Recognition of mycoredoxin 1 by an antibody Fv

An arginine projects from a helix of Corynebacterium mycoredoxin 1 into a cluster of acidic side chains on the antibody fragment studied here. All structures are models, and every effect on binding is a computed judgment drawn from how the predicted interface was rated, with nothing measured.

Target sequence: MSDPVTIYMTDWCPFCKKLISNLDRTETPYTLINVDEDTEAATWVESVNEGNRVVPTVRYSDGTHATNPPAGDVRGKHAELSA

Starting Fv: VH: QVQLQESGAELMKPGASVKLSCKTSGYTFTDYFMEWLKQRPGHGLEWVGEIDPGDGETKYNEKFKGRATFTADTSSNMAYMQLSSLTTEDSAIYYCARDSLENFGDLDYWGQGTSVTVSS VL: DIVMTQSPSSLSVSAGEKVTLSCKSSQSLLFSAFNTYTLAWYQQKPGQAPKLLIYGASTRASGVPDRFTGSGSGTDFTLTISSVQAEDLAVYYCQNYHRGTYTFGAGTKLELK

Numbering runs sequentially along each chain. Antibody residues carry the prefix VH or VL, and residues without a prefix belong to the target.

The arginine is Arg25, and it initially forms salt bridges with VH Glu35, VH Glu50 and VH Asp99. Nearby, Lys18 pairs with VH Asp52, and Arg75 with VH Asp55 and VH Glu57. The VL CDR1 loop covers a more hydrophobic patch formed by Met9, Ile20 and Leu32. Each variant is made from and compared with the template, the highest-ranking design up to that point.

(1) VH Lys59Glu with VL Phe31Thr ranks far lower than the starting design, which remains the template. VH Lys59 lies against Arg25 and forms a salt bridge with Glu27, while VL Phe31 rests on Ile20 and Leu32. The variant cannot be placed on the target with confidence, so its contacts are unknown. Charge reversal near Glu27 and loss of an aromatic ring are both plausible costs, but the pair does not separate them.

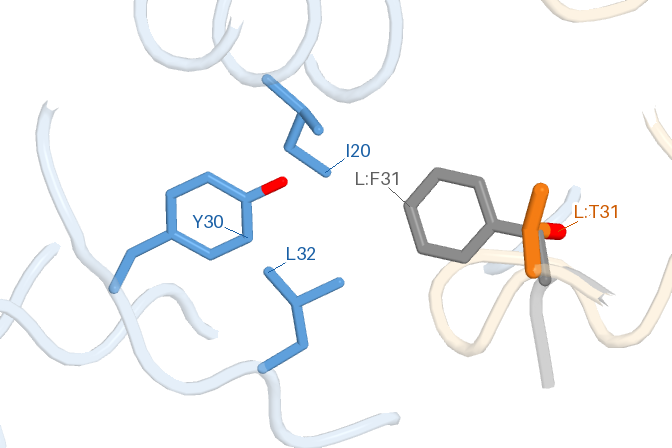
VL Phe31Thr near Ile20, Tyr30 and Leu32, with the variant laid onto the earlier pose; the old side chain is gray, the new one orange and the target residues blue. These views use one predicted model apiece and draw its polar contacts as dashes; a bond that most other predictions lack is treated as absent in the text.

(2) VH Tyr32Gln with VL Tyr102Met ranks higher and becomes the template. VH residue 32, in CDR1, only grazes Lys18 before and after. In VL CDR3, the tyrosine's hydrogen bond to Arg25 disappears, and methionine finds no consistent partner. Arg25 also loses its hydrogen bond with VL Tyr97 and its packing with VH Phe33. These losses do not explain the improvement, and neither mutation can be credited alone.

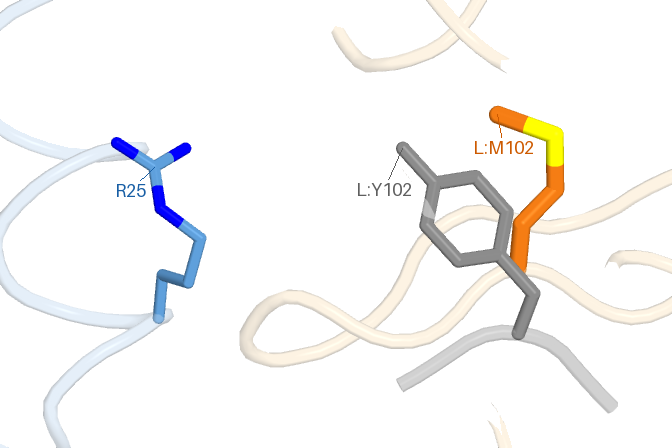
VL Tyr102Met beside Arg25.

(3) VH Asp52Ser lowers the ranking and is dropped. The CDR2 aspartate makes a salt bridge with Lys18 and a hydrogen bond with Asn22, whereas serine holds neither. Lys18 also loses its hydrogen bonds to the backbone of VH Thr30 and VH Asp31 and its packing with VH Phe33. Arg25 gains contacts, including salt bridges with VH Glu35 and VH Asp99, but these evidently do not compensate. The carboxylate probably positions the flexible lysine for its other partners.

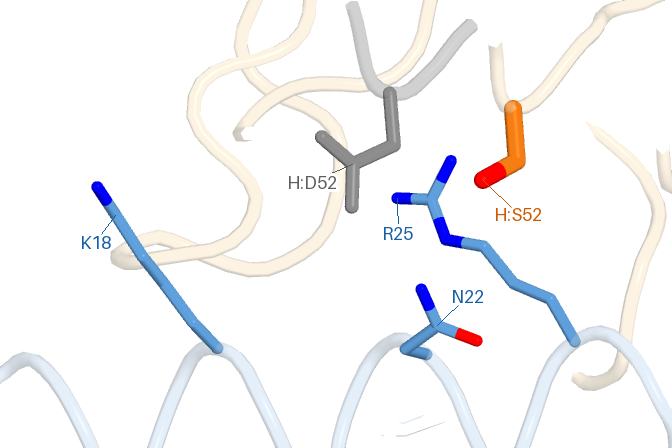
VH Asp52Ser with Lys18, Asn22 and Arg25.

(4) Combining the reversion VH Gln32Tyr with VL Arg99Pro gives a lower rank, so the template stays. The restored tyrosine has only marginal contact with Lys18, like the glutamine. In VL CDR3, proline packs against Asp24, which arginine hardly reaches, and VH Phe33 again meets Arg25. The added packing does not account for the decline. Proline may constrain the loop, or glutamine may be preferable at VH 32.

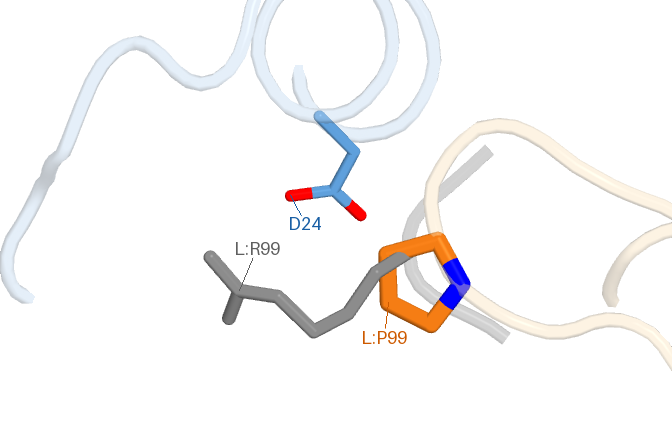
VL Arg99Pro beside Asp24.

(5) With VL Phe34Gly, the ranking falls steeply and the template is kept. This CDR1 phenylalanine packs against Met9, Asp11, Lys17 and Ile20, spanning strand, loop and helix. The glycine variant yields no reliable pose. Removing the ring presumably leaves this surface uncovered, and glycine may also loosen the antibody loop.

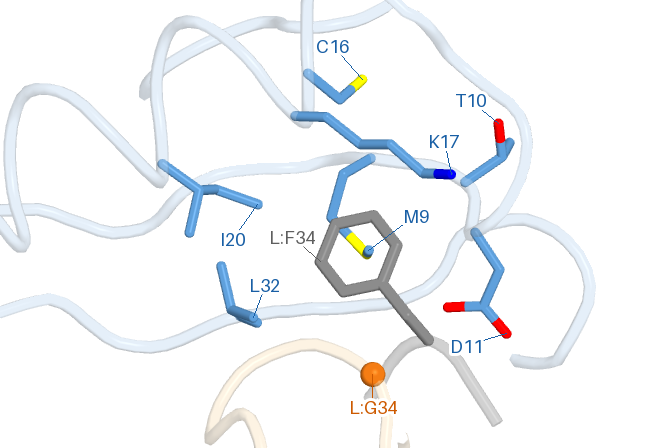
VL Phe34Gly amid Met9, Asp11, Lys17, Ile20 and Leu32.

(6) VL Phe34Leu also ranks far below the template and is discarded. Of the ring's partners, leucine retains only Met9. VH Phe104 gains contact with Ile20, but Lys18 loses VH Asp31 and VH Leu101, and Arg75 loses VH Asp55. Together with the glycine result, this suggests that hydrophobicity alone is insufficient, and that a broad, flat ring helps seat the whole Fv.

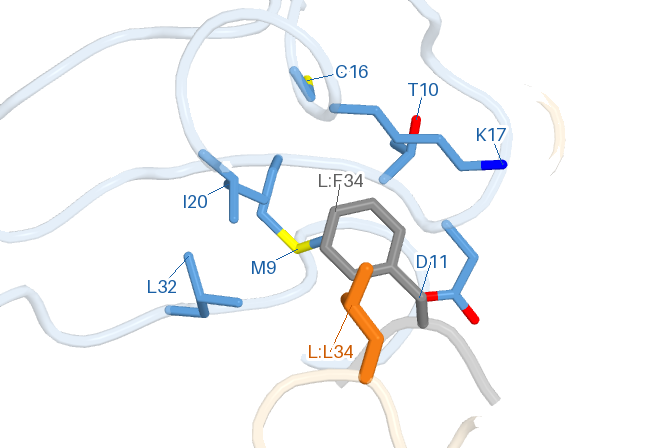
VL Phe34Leu amid Met9, Asp11, Lys17, Ile20 and Leu32.

(7) The pair VH Asp52Gln and VH Glu57Asp ranks lower and is not carried forward. The Fv shifts on the target. VH residue 52 leaves Lys18 and Asn22 and only brushes Phe15, while VH residue 57 exchanges its salt bridge with Arg75 for packing on Pro70. Lys18 leaves the VH CDR1 backbone and pairs with VH Glu35 and VH Glu50. As with serine, a neutral residue at VH 52 may fail to hold the lysine, although the second mutation clouds that inference.

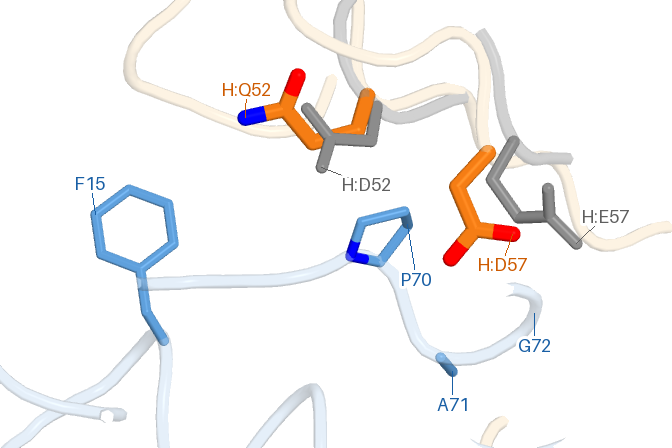
VH Asp52Gln and VH Glu57Asp near Phe15, Pro70, Ala71 and Gly72, with the old binder laid onto the new pose.

(8) VH Lys59Asp places below the template, which is retained. Both side chains pack against Arg25 in CDR2, and the lysine has no steady bridge to Glu27 in this template, so the contacts give no direct explanation. Another negative charge may be unwelcome in an already acidic loop facing Glu27. That would also fit the glutamate in variant 1.

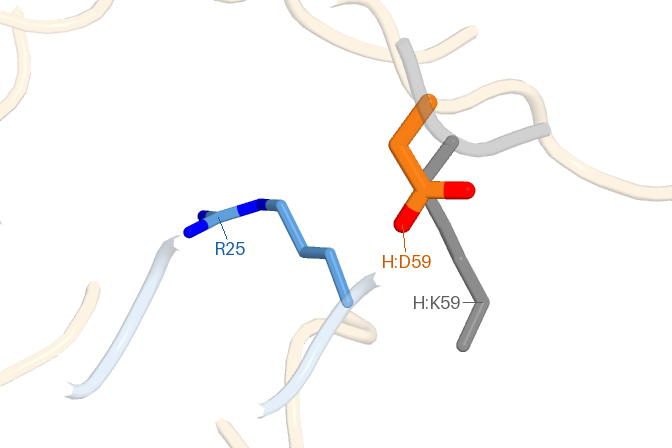
VH Lys59Asp beside Arg25.

(9) On its own, VH Glu57Asp leaves the ranking essentially unchanged and is not adopted. The shorter acid keeps the salt bridge with Arg75 but gives up packing against it, and the bridge from VH Asp55 is lost. Arg75 thus seems to tolerate some rearrangement of its acidic partners. The result points to VH Asp52Gln as the likelier cause of the decline in variant 7.

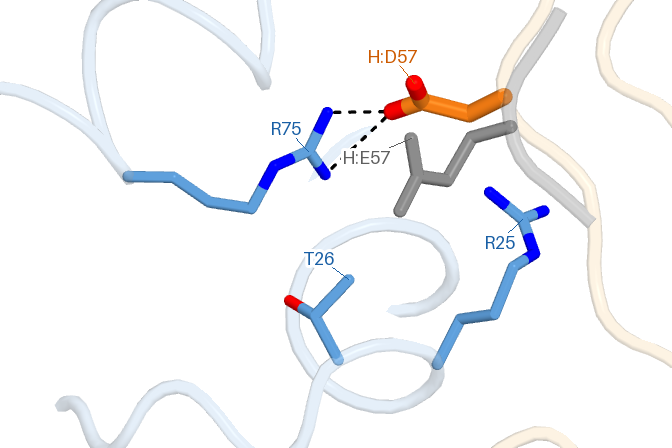
VH Glu57Asp with Arg25, Thr26 and Arg75.

(10) VH Glu50Asp raises the ranking and supplies the new template. Either acid at this CDR2 position packs against Arg25 and forms a salt bridge with it. With aspartate, Arg25 also regains VH Phe33 and its bridge to VH Glu35, and VH Lys59 pairs with Glu27 again. Removing one methylene probably gives the arginine room to settle among its partners while preserving the attraction.

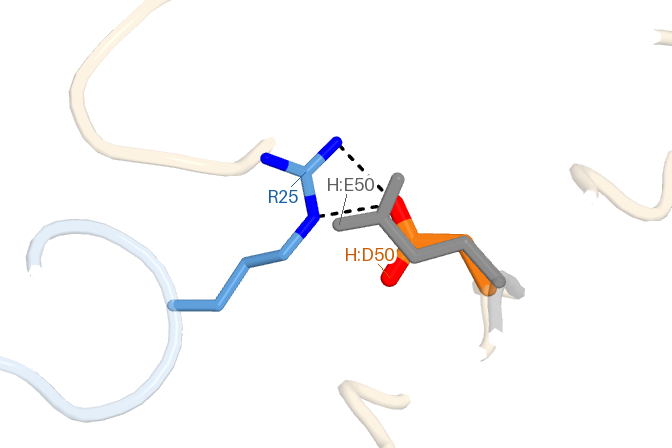
VH Glu50Asp beside Arg25.

(11) VL Arg99Lys ranks about level with the template, which stands. Both basic side chains make only glancing contact with Asp24. This peripheral position appears to make no special use of arginine's guanidinium group.

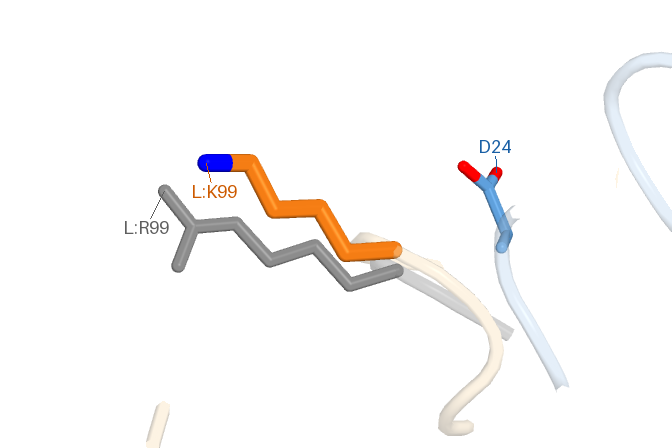
VL Arg99Lys beside Asp24.

(12) VH Phe33Glu makes no appreciable difference to the rank and is left out. The CDR1 ring lies across Lys18, Ser21, Asn22 and Arg25. Glutamate instead bridges Lys18 and Arg25, hydrogen-bonds to Ser21 and still packs on Arg25, while VL Phe34 gains Leu32. However, Arg25 loses its bridges to VH Glu35 and VH Asp99 and its packing with VH Asp50. The new acid appears to compete with existing partners, exchanging interactions with no net gain.

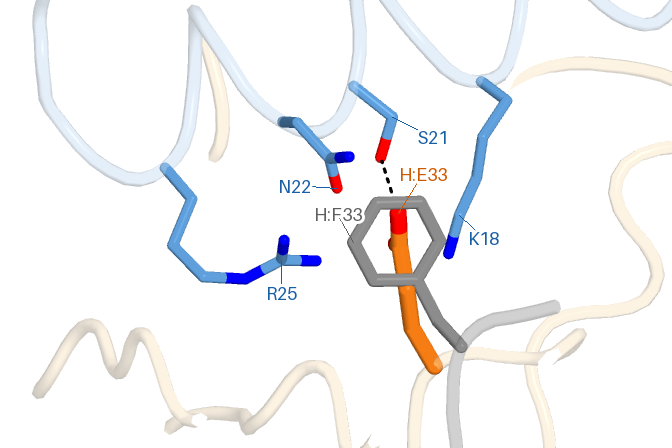
VH Phe33Glu with Lys18, Ser21, Asn22 and Arg25.

(13) The rank holds roughly steady with VH Glu102Gln, and so the template is unchanged. This CDR3 residue hydrogen-bonds to Lys17 through its backbone in both designs. Such a bond needs no side-chain charge, which probably explains the tolerance.

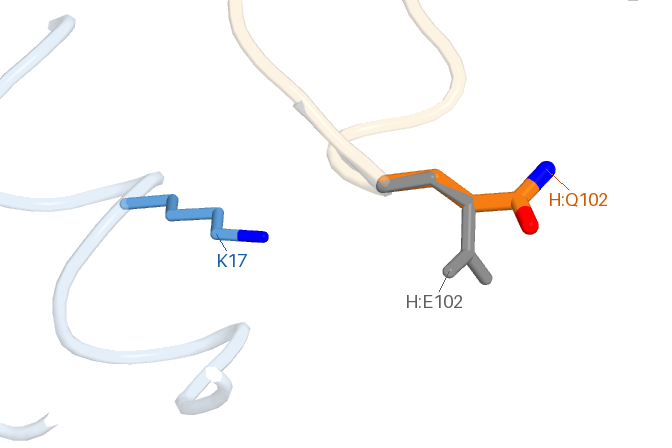
VH Glu102Gln beside Lys17.

(14) VL Phe31Asn ranks alongside the template without replacing it. The ring's packing on Ile20 and Leu32 is lost, and asparagine makes no lasting contact. Unlike nearby VL Phe34, this phenylalanine seems dispensable. That casts more suspicion on VH Lys59Glu in variant 1, although both the template and the substitution at VL 31 differ.

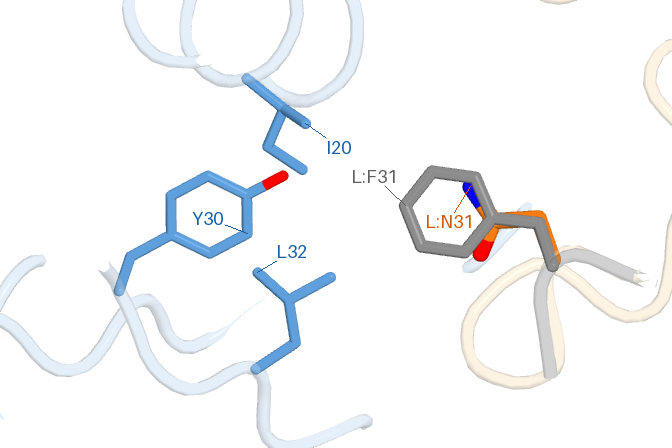
VL Phe31Asn near Ile20, Tyr30 and Leu32.

(15) VH Asp50Thr with VH Glu57Tyr drops far down the ranking and is set aside. Threonine still touches Arg25 but cannot form the salt bridge. Tyrosine keeps the glutamate's packing on Thr26, lies against Arg25 and hydrogen-bonds to its backbone, but abandons Arg75. Losing acidic partners for both arginines probably outweighs the new contacts, though the share of each mutation is unknown.

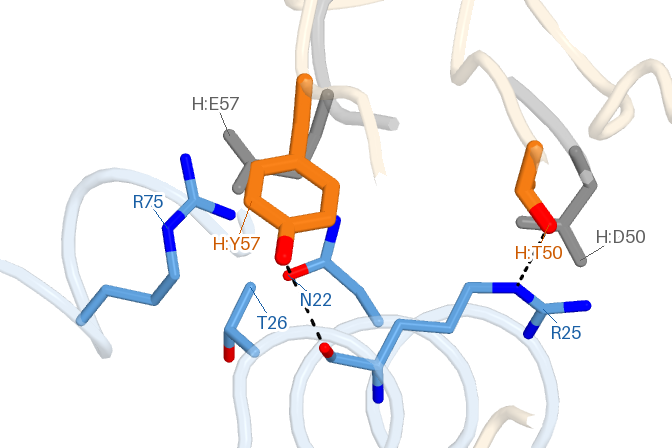
VH Asp50Thr and VH Glu57Tyr with Asn22, Arg25, Thr26 and Arg75.

The best design overall is variant 10, which carries VH Tyr32Gln, VH Glu50Asp and VL Tyr102Met. It ranks far higher than the starting Fv, and its interface is predicted with moderate confidence.

Final Fv: VH: QVQLQESGAELMKPGASVKLSCKTSGYTFTDQFMEWLKQRPGHGLEWVGDIDPGDGETKYNEKFKGRATFTADTSSNMAYMQLSSLTTEDSAIYYCARDSLENFGDLDYWGQGTSVTVSS VL: DIVMTQSPSSLSVSAGEKVTLSCKSSQSLLFSAFNTYTLAWYQQKPGQAPKLLIYGASTRASGVPDRFTGSGSGTDFTLTISSVQAEDLAVYYCQNYHRGTMTFGAGTKLELK

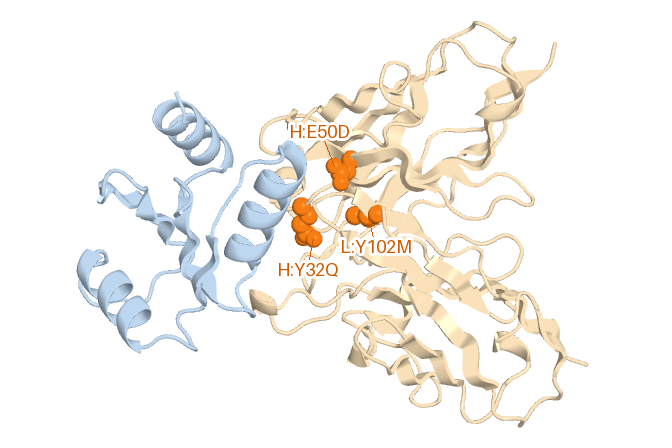
The final complex, with the target in pale blue, the Fv in pale orange and the side chains that differ from the start as orange spheres.

The predictions favor a binder that meets this target's basic residues with well-placed acids and its hydrophobic patch with an aromatic ring. Arg25 is best served by aspartate at VH 50, supported by VH Glu35 and VH Asp99. Lys18 and Asn22 call for aspartate at VH 52, and the surface around Met9, Lys17 and Ile20 for phenylalanine at VL 34. Arg75 accepts either acid at VH 57, and lysine suits VH 59 opposite Glu27. VH Gln32 and VL Met102 are favored as a pair, while VH 33, VH 102 and VL 31 tolerate the polar replacements tried, and VL 99 accepts lysine. The models argue against shrinking VL Phe34, neutralizing VH Asp52, placing an acid at VH 59, or removing the acids at VH 50 and VH 57 together.